The target is an OmpA family protein.

Target sequence: MIRALLLLLAMMAPAAAQLRDFSCVGAERLEGDAVSLDFQRGADRLTPEAIAVLAPLAESGKAAPERNFCVLGFAASPEGGAQTASRLAARRARAVALQLSQLGIERDRVRAEARTRGFSTPREGRGVDRRAGARIILLPLS

Starting minibinder: NEKTIVKIVYLIRKSIIKSKQKKVAKKLKIVNNLIKINEEIGDDELEEELDTAEQILLAQKTRLFNAEFDLDEAYQAFLDAQ

Structure prediction before any mutation:
């Protein structure tokens, strides 16, 4: 009885902890303090390279505790349709949000959201255009 | 017994999440259809309102996905501890 109740309470707790008032609507348009992360096909695990790219942004976030993060995840539609891609995008955004927490960012400063399309890496003019699997934005102060 | 109670609560919570996911999916379908129609019309103010509505719904969809993922992980952890 008591163990089951504790497990159920733990299942419900994260939804109640969202206290900061900010929005990720339109965040993908922001060009300031932001990074894009690549993932291997079908994967939601961060590589050591991706963690290294994320770490300086996390340091900027720790230096500016009033600024919040938007983590936007994306996946190309694999065989099996858009719902599978939407789930992978959400897993990628979740993985990045967890990594930010492990790097010292408070959980209530981070919103992880799946998006319907990927983010292009900046085009270099050499003919390669890649879609990022996640984009992380340290939001400016309003 | 504890196993049966936990399974029943899990199934109830899972059903609630799935119901909410279905409602969000229906709203997203409507918004996405309107976005497609507006691509033909070219109304910039409507485009911005529809993009905003879509992103609010996508945020909600993501929260429901995470709630489902956390519920499934917690239930599996309970089973593994038995």
């Amino acid at each position: 009885m008591i163990r089951a109740l504790l497990l159920l309470l733990a299942m419900m707790a994260p939804a109640a902890a969202q206290l900061r008032d900010f929005s990720c609507v339109g965040a993908e348009r922001l060009e300031g303090d932001a990074v894009s992360l690549d993932f291997q096909r079908g994967a939601d695990r961060l590589t050591p390279e991706a963690i290294a790219v994320l770490a300086p942004l996390a340091e900027s976030g720790k230096a500016a505790p009033e600024r919040n993060f938007c983590v936007l995840g994306f996946a190309a539609s694999p065989e099996g349709g858009a719902q599978t891609a939407s789930r992978l995008a959400a897993r990628r955004a979740r993985a990045v949000a967890l990594q930010l927490s492990q790097l010292g960012i408070e959980r209530d400063r981070v919103r992880a959201e799946a998006r319907t399309r990927g983010f292009s890496t900046p085009r270099e003019g050499r003919g390669v255009d890649r879609r990022a699997g996640a984009r992380i934005i340290l939001l400016p102060l309003s | 017994n504890e196993k049966t109670i936990v399974k029943i609560v899990y199934l109830i919570r899972k059903s609630i999440i799935k119901s909410k996911q279905k409602k969000v999916a229906k709203k997203l379908k409507i918004v996405n259809n309107l976005i497609k129609i507006n691509e033909e019309i070219g109304d910039d103010e409507l485009e911005e309102e529809l993009d905003t509505a879509e992103q609010i719904l996508l945020a909600q969809k993501t929260r429901l996905f995470n709630a489902e993922f956390d519920l499934d992980e917690a239930y599996q952890a309970f089973l593994d501890a038995q």

All structures and effects on binding described here were computed, not measured in a laboratory.

Ile5 to Phe, in the binder's first helix, was predicted to preserve the affinity of the starting design, which served as the first template. Isoleucine had no steady contact, whereas the ring rested against target Leu8. Elsewhere, binder Asp51 lost its salt bridge to target Arg29, possibly offsetting the gain. The template stayed unchanged.

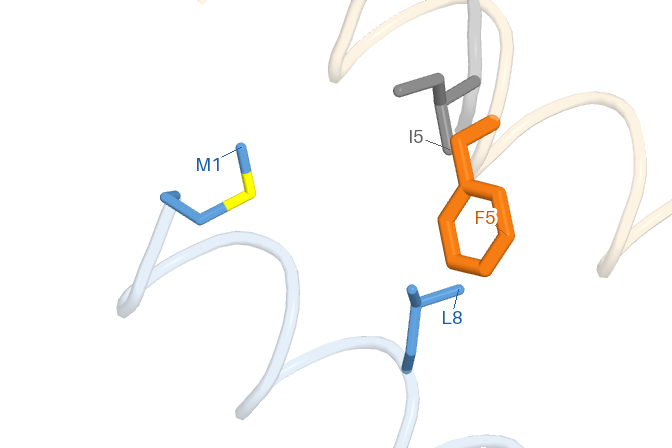
Ile5 to Phe near target Met1 and Leu8, with the old side chain gray, the new one orange and target residues blue. Throughout, dashed lines are the polar contacts of just the one model drawn; the text counts only contacts that most of the models share.

Modelled binding deteriorated sharply after Asn66 to Arg, in the second helix. Asparagine had hydrogen-bonded to target Arg94, and the mutant could not be placed reliably on the target. A long, positive side chain facing another arginine probably caused repulsion or crowding.

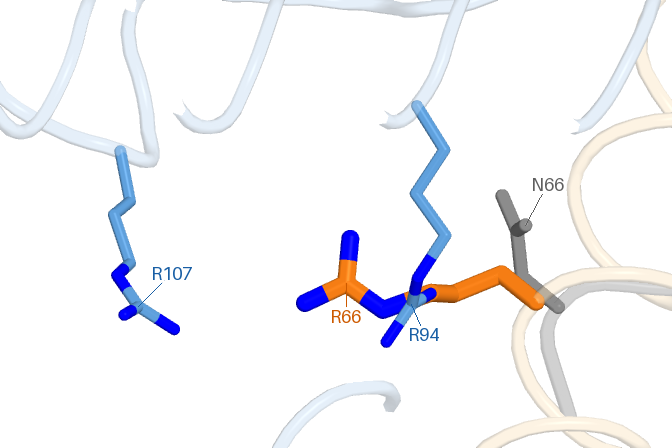
Asn66 to Arg, laid onto the template's pose, with target Arg94 and Arg107.

With Arg63 to Asp, also in the second helix, predicted affinity was raised. The arginine had sat close to the like charge of target Arg111, and aspartate replaced that unfavorable pairing with a salt bridge. This mutant became the template.

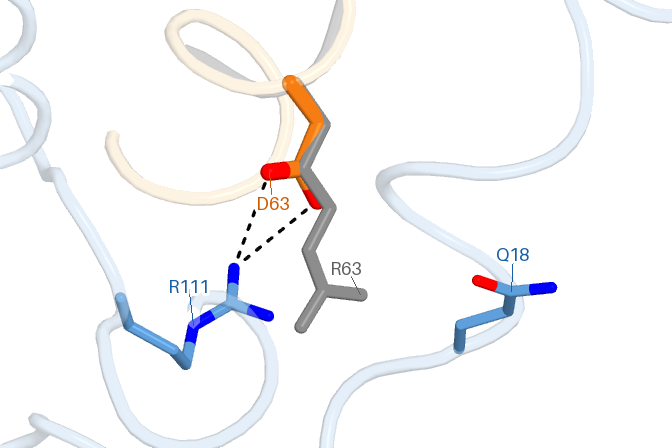
Arg63 to Asp with target Gln18 and Arg111.

According to the prediction, Asp63 to Leu likely diminished binding a great deal. Leucine gave up the salt bridge to target Arg111 and found no steady partner, suggesting that a hydrophobic group suited this charged spot poorly. The links from binder Glu48 to target Arg29 and binder Asn66 to target Arg94 also disappeared.

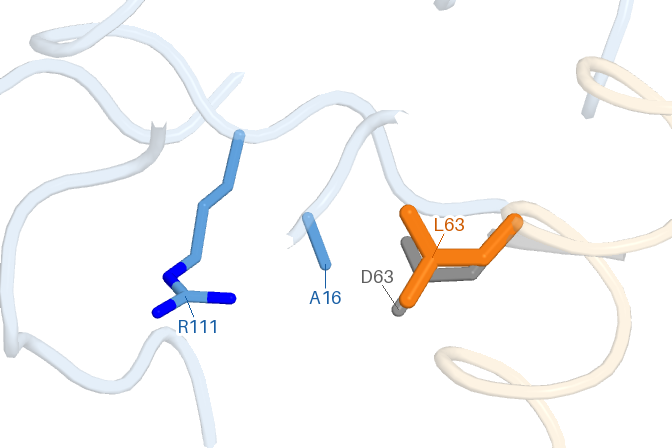
Asp63 to Leu with target Ala16 and Arg111.

The mutant combining Gly42 to Ala, Gln55 to Met and Asp63 to Glu had a far looser predicted grip, and its placement was uncertain. In the template, the backbone of loop residue Gly42 hydrogen-bonded to target Arg123. Gln55, in the second helix, lay against target Val25 and Arg115 and hydrogen-bonded to target Glu28 and the Gly26 backbone. Methionine lacks the amide for those bonds, alanine restricts a loop, and glutamate lengthens the acid facing target Arg111, so any of them could have contributed.

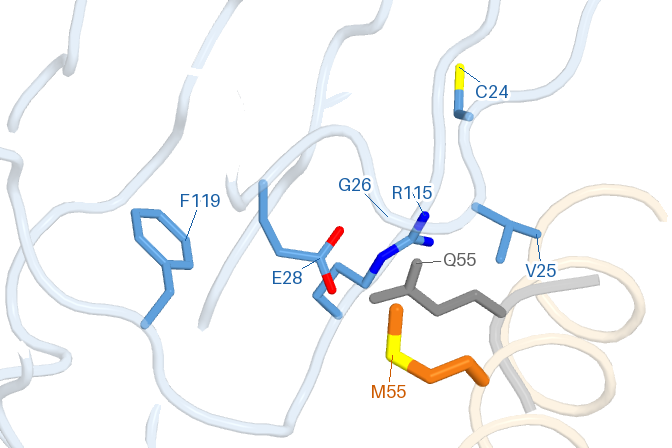
Gln55 to Met with target Cys24, Val25, Gly26, Glu28, Arg115 and Phe119.

Ala59 to Ser versus the template: much weaker in the prediction. This second-helix alanine had nestled against target Glu113. Serine kept that contact and added hydrogen bonds to target Arg111 and Glu113, so the contacts did not explain the loss.

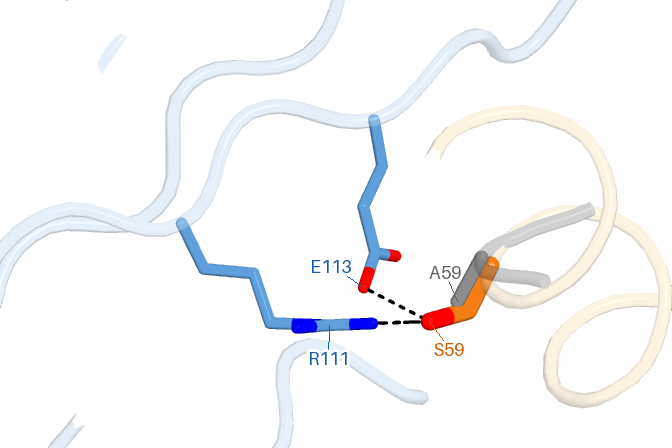
Ala59 to Ser with target Arg111 and Glu113.

Ile5 to Leu was predicted to leave affinity about level with the template. Neither of these similar side chains touched the target steadily, and isoleucine stayed.

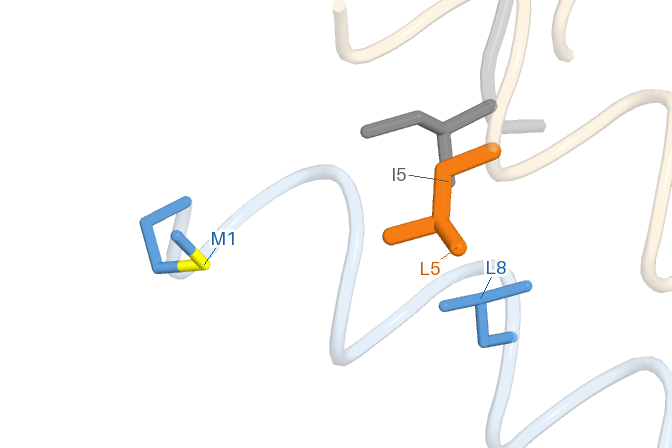
Ile5 to Leu with target Met1 and Leu8.

Computed binding worsened after Thr62 to Met, in the second helix. Threonine had leaned on target Glu113 and hydrogen-bonded to the backbone of target Ala114. Methionine reached target Ala90, Ala112 and Glu113 but lost that bond, and binder Ala59 came away from target Glu113. The wider packing apparently did not make up for losing a small, well-placed hydroxyl.

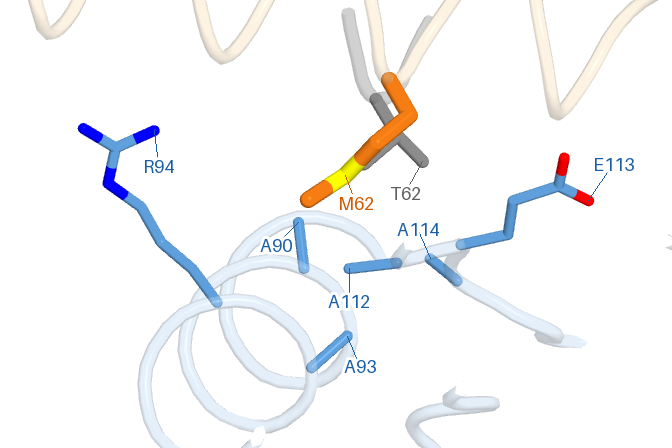
Thr62 to Met with target Ala90, Ala93, Arg94, Ala112, Glu113 and Ala114.

Consider Tyr10 to Phe: predicted affinity was neither raised nor lowered. This first-helix position had no stable contact with either ring, so removing the hydroxyl presumably mattered little. The template was retained.

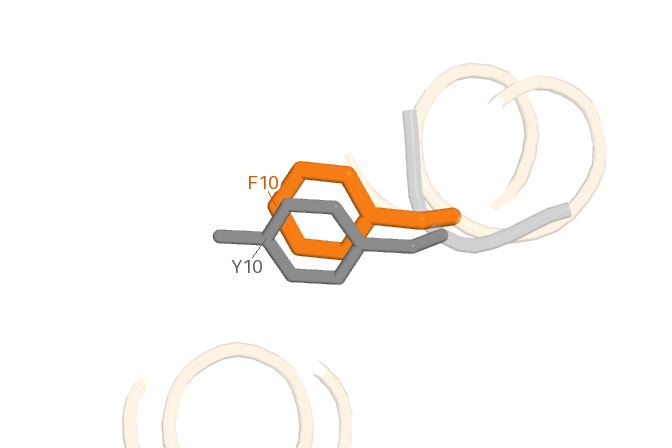
Tyr10 to Phe, with no target residue close enough to be drawn.

Going by the model, Glu2 to Val, Arg13 to Leu and Lys61 to Glu together likely enhanced binding, and this mutant became the template. In the first helix, Glu2 had hydrogen-bonded to the backbone of target Met1 and touched target Ala4, whereas valine packed against Met1. Leu13 settled onto target Met12, which arginine had only grazed. In the second helix, Glu61 kept lysine's hydrogen bond to target Ser86, and its negative charge may have better suited neighboring target Arg87.

Elsewhere, binder Gln21 and Phe69 gained contacts with target Arg87, binder Phe65 exchanged target Arg91 for Ser86, and binder Asp63 lost its salt bridge to target Arg111. This mutant alone could not show which mutation was responsible.

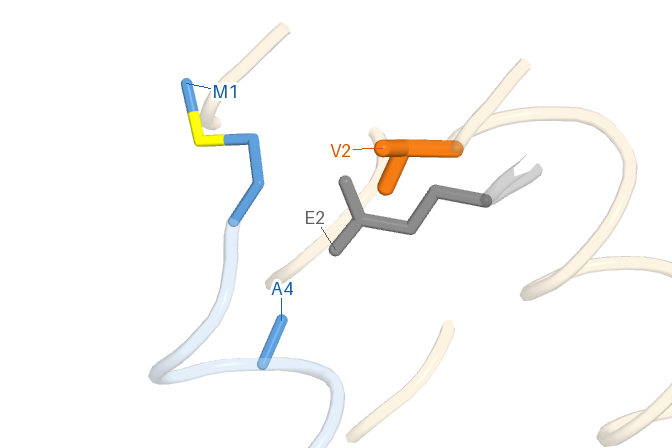
Glu2 to Val with target Met1 and Ala4.

The Leu13 to Arg mutant's predicted grip was no tighter or looser than before. The restored arginine lay along target Met12 and hydrogen-bonded to the backbones of target Met11 and Met12. Leucine was kept, but the reversion suggested that the preceding gain had not depended on it.

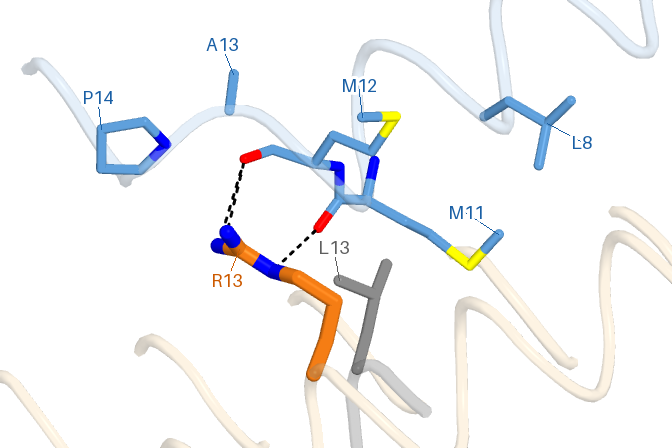
Leu13 to Arg with target Leu8, Met11, Met12, Ala13 and Pro14.

Gln55 to Tyr, set against the template, gave far weaker computed binding. No dependable bound arrangement emerged. The bulky ring probably could not reproduce glutamine's fit against target Val25 and Arg115 or its bonds to target Gly26 and Glu28. This time position 55 had been changed alone, which pointed directly to its importance.

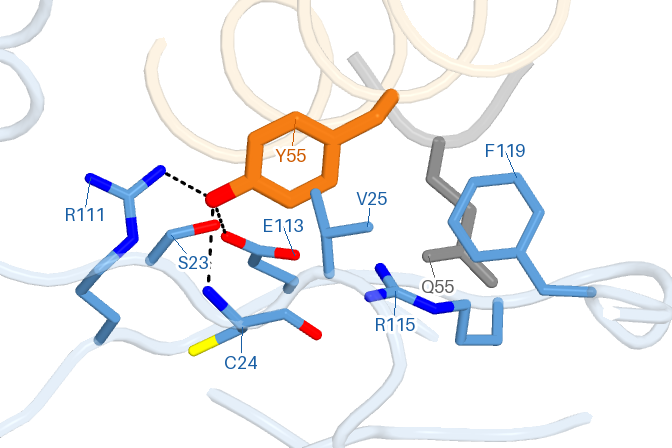
Gln55 to Tyr with target Ser23, Cys24, Val25, Arg111, Glu113, Arg115 and Phe119.

Val2 to Gln, Asp51 to Ser and Glu68 to His together were predicted to reduce affinity greatly. Gln2 only brushed target Met1, where valine had packed. In the second helix, Asp51 and Glu68 had formed salt bridges with target Arg117 and Arg87 respectively, and neither replacement held a contact. Binder Asp63 regained its bridge to target Arg111, while binder Gln21 lost its bond to target Arg87. Removing acids from an arginine-rich interface was a plausible cause, although no mutation was tested separately.

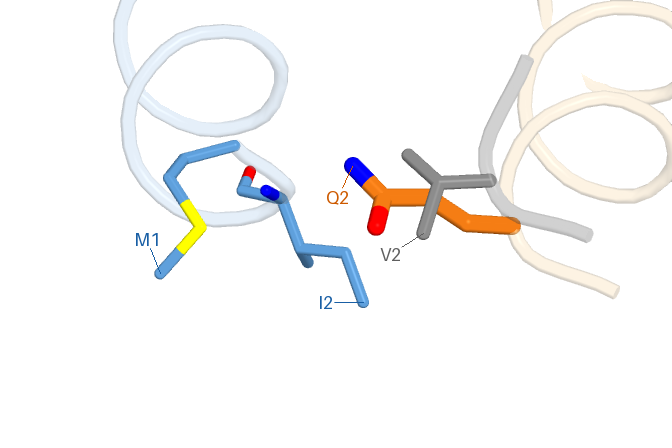
Val2 to Gln with target Met1 and Ile2.

Predicted binding improved after Asn66 to Ile, which was carried into the template. Isoleucine traded the hydrogen bond to target Arg94 for packing against the same residue, while binder Gln21 let go of target Arg87. Arginine has a hydrocarbon stem beneath its charged tip, which may explain why a compact hydrophobic neighbor helped where another arginine had hurt.

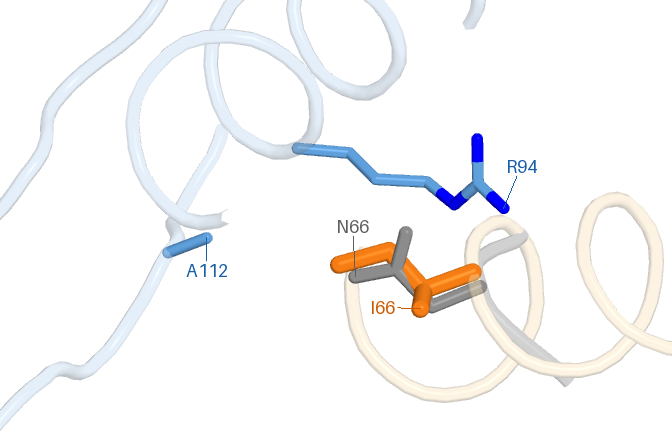
Asn66 to Ile with target Arg94 and Ala112.

Take Glu48 to Asp, in the second helix: expected affinity neither rose nor fell. Glu48 had paired with target Arg29 in the starting design, but it had no lasting contact in this template, and neither did the shorter acid. The mutation was not kept.

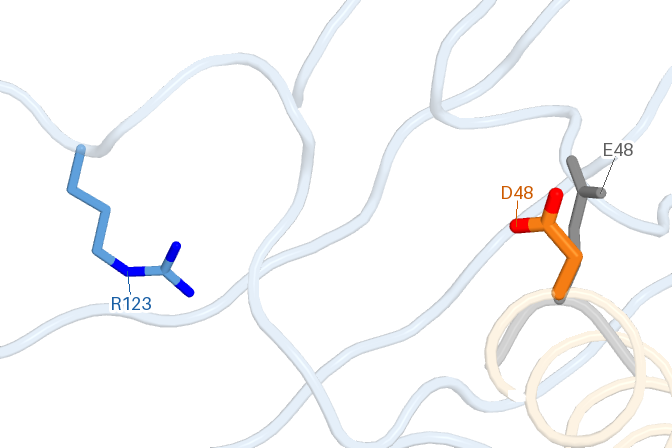
Glu48 to Asp with target Arg123.

From what the model said, Asp44 to Glu likely had no effect on binding. Neither acid engaged the target from this spot early in the second helix. Packing of binder Leu13 on target Met12 and binder Ala74 on target Met11 was lost without evident cost, and the template stayed.

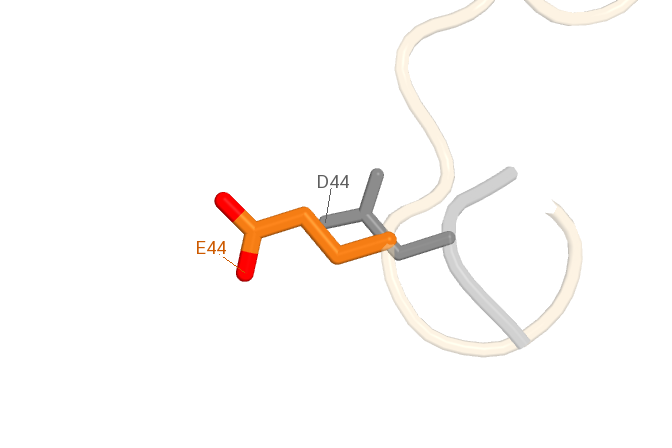
Asp44 to Glu, with no target residue near enough to be shown.

The mutant carrying Ala59 to Val, Asp63 to Asn and Phe69 to His was predicted to hold the target far more loosely, and it had no trustworthy bound position. In the template, Ala59 touched target Glu113, Asp63 only skimmed target Ala17 and Arg111, and Phe69 spread across Arg87, Ala90, Arg91 and Arg94 on a target helix. Added bulk at 59, lost charge at 63 or a smaller, more polar ring at 69 could each have contributed.

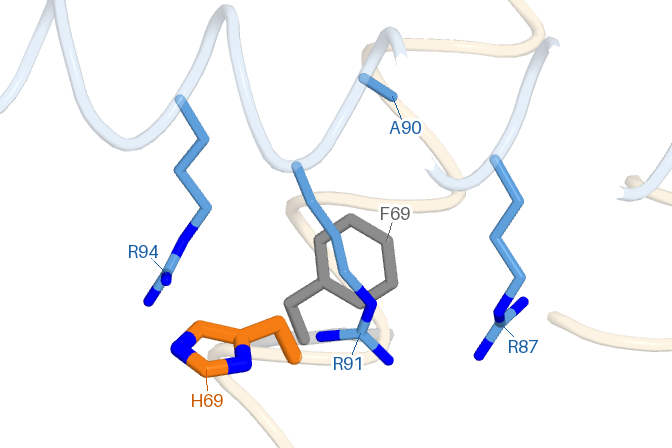
Phe69 to His, laid onto the template's pose, with target Arg87, Ala90, Arg91 and Arg94.

The best design overall carried Glu2 to Val, Arg13 to Leu, Lys61 to Glu, Arg63 to Asp and Asn66 to Ile. It was predicted to bind far better than the start, with a confidently modelled interface.

Final sequence: NVKTIVKIVYLILKSIIKSKQKKVAKKLKIVNNLIKINEEIGDDELEEELDTAEQILLAQETDLFIAEFDLDEAYQAFLDAQ

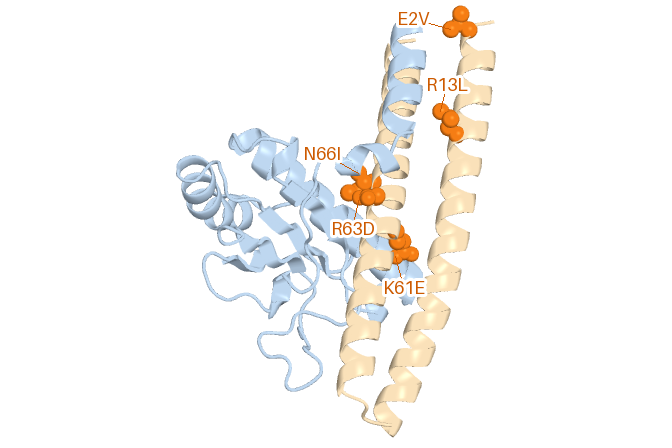
The final complex, with the target pale blue, the binder pale orange and side chains that differ from the start as orange spheres.

For this target, the predictions favored an interface carried mainly by the binder's second helix. They preferred glutamine's amide at 55, a small alanine at 59 and threonine's hydroxyl at 62. Against the target helix spanning Ser86 to Arg94, they favored isoleucine at 66, flanked by Phe65 and Phe69, although neither ring was tested alone. Acids complemented the target's arginines: aspartate was preferred to arginine or leucine at 63, though its salt bridge did not persist, and binder Asp51, Glu54, Glu68, Asp70 and Glu73 formed salt bridges in the final model.

The changes tried at binder positions 5, 10, 13, 44 and 48 made little difference. What the predictions argued against was positive charge facing target Arg94 or Arg111, extra bulk at binder positions 55 or 62, leucine at 63, and even a change as small as serine at 59, despite its added hydrogen bonds.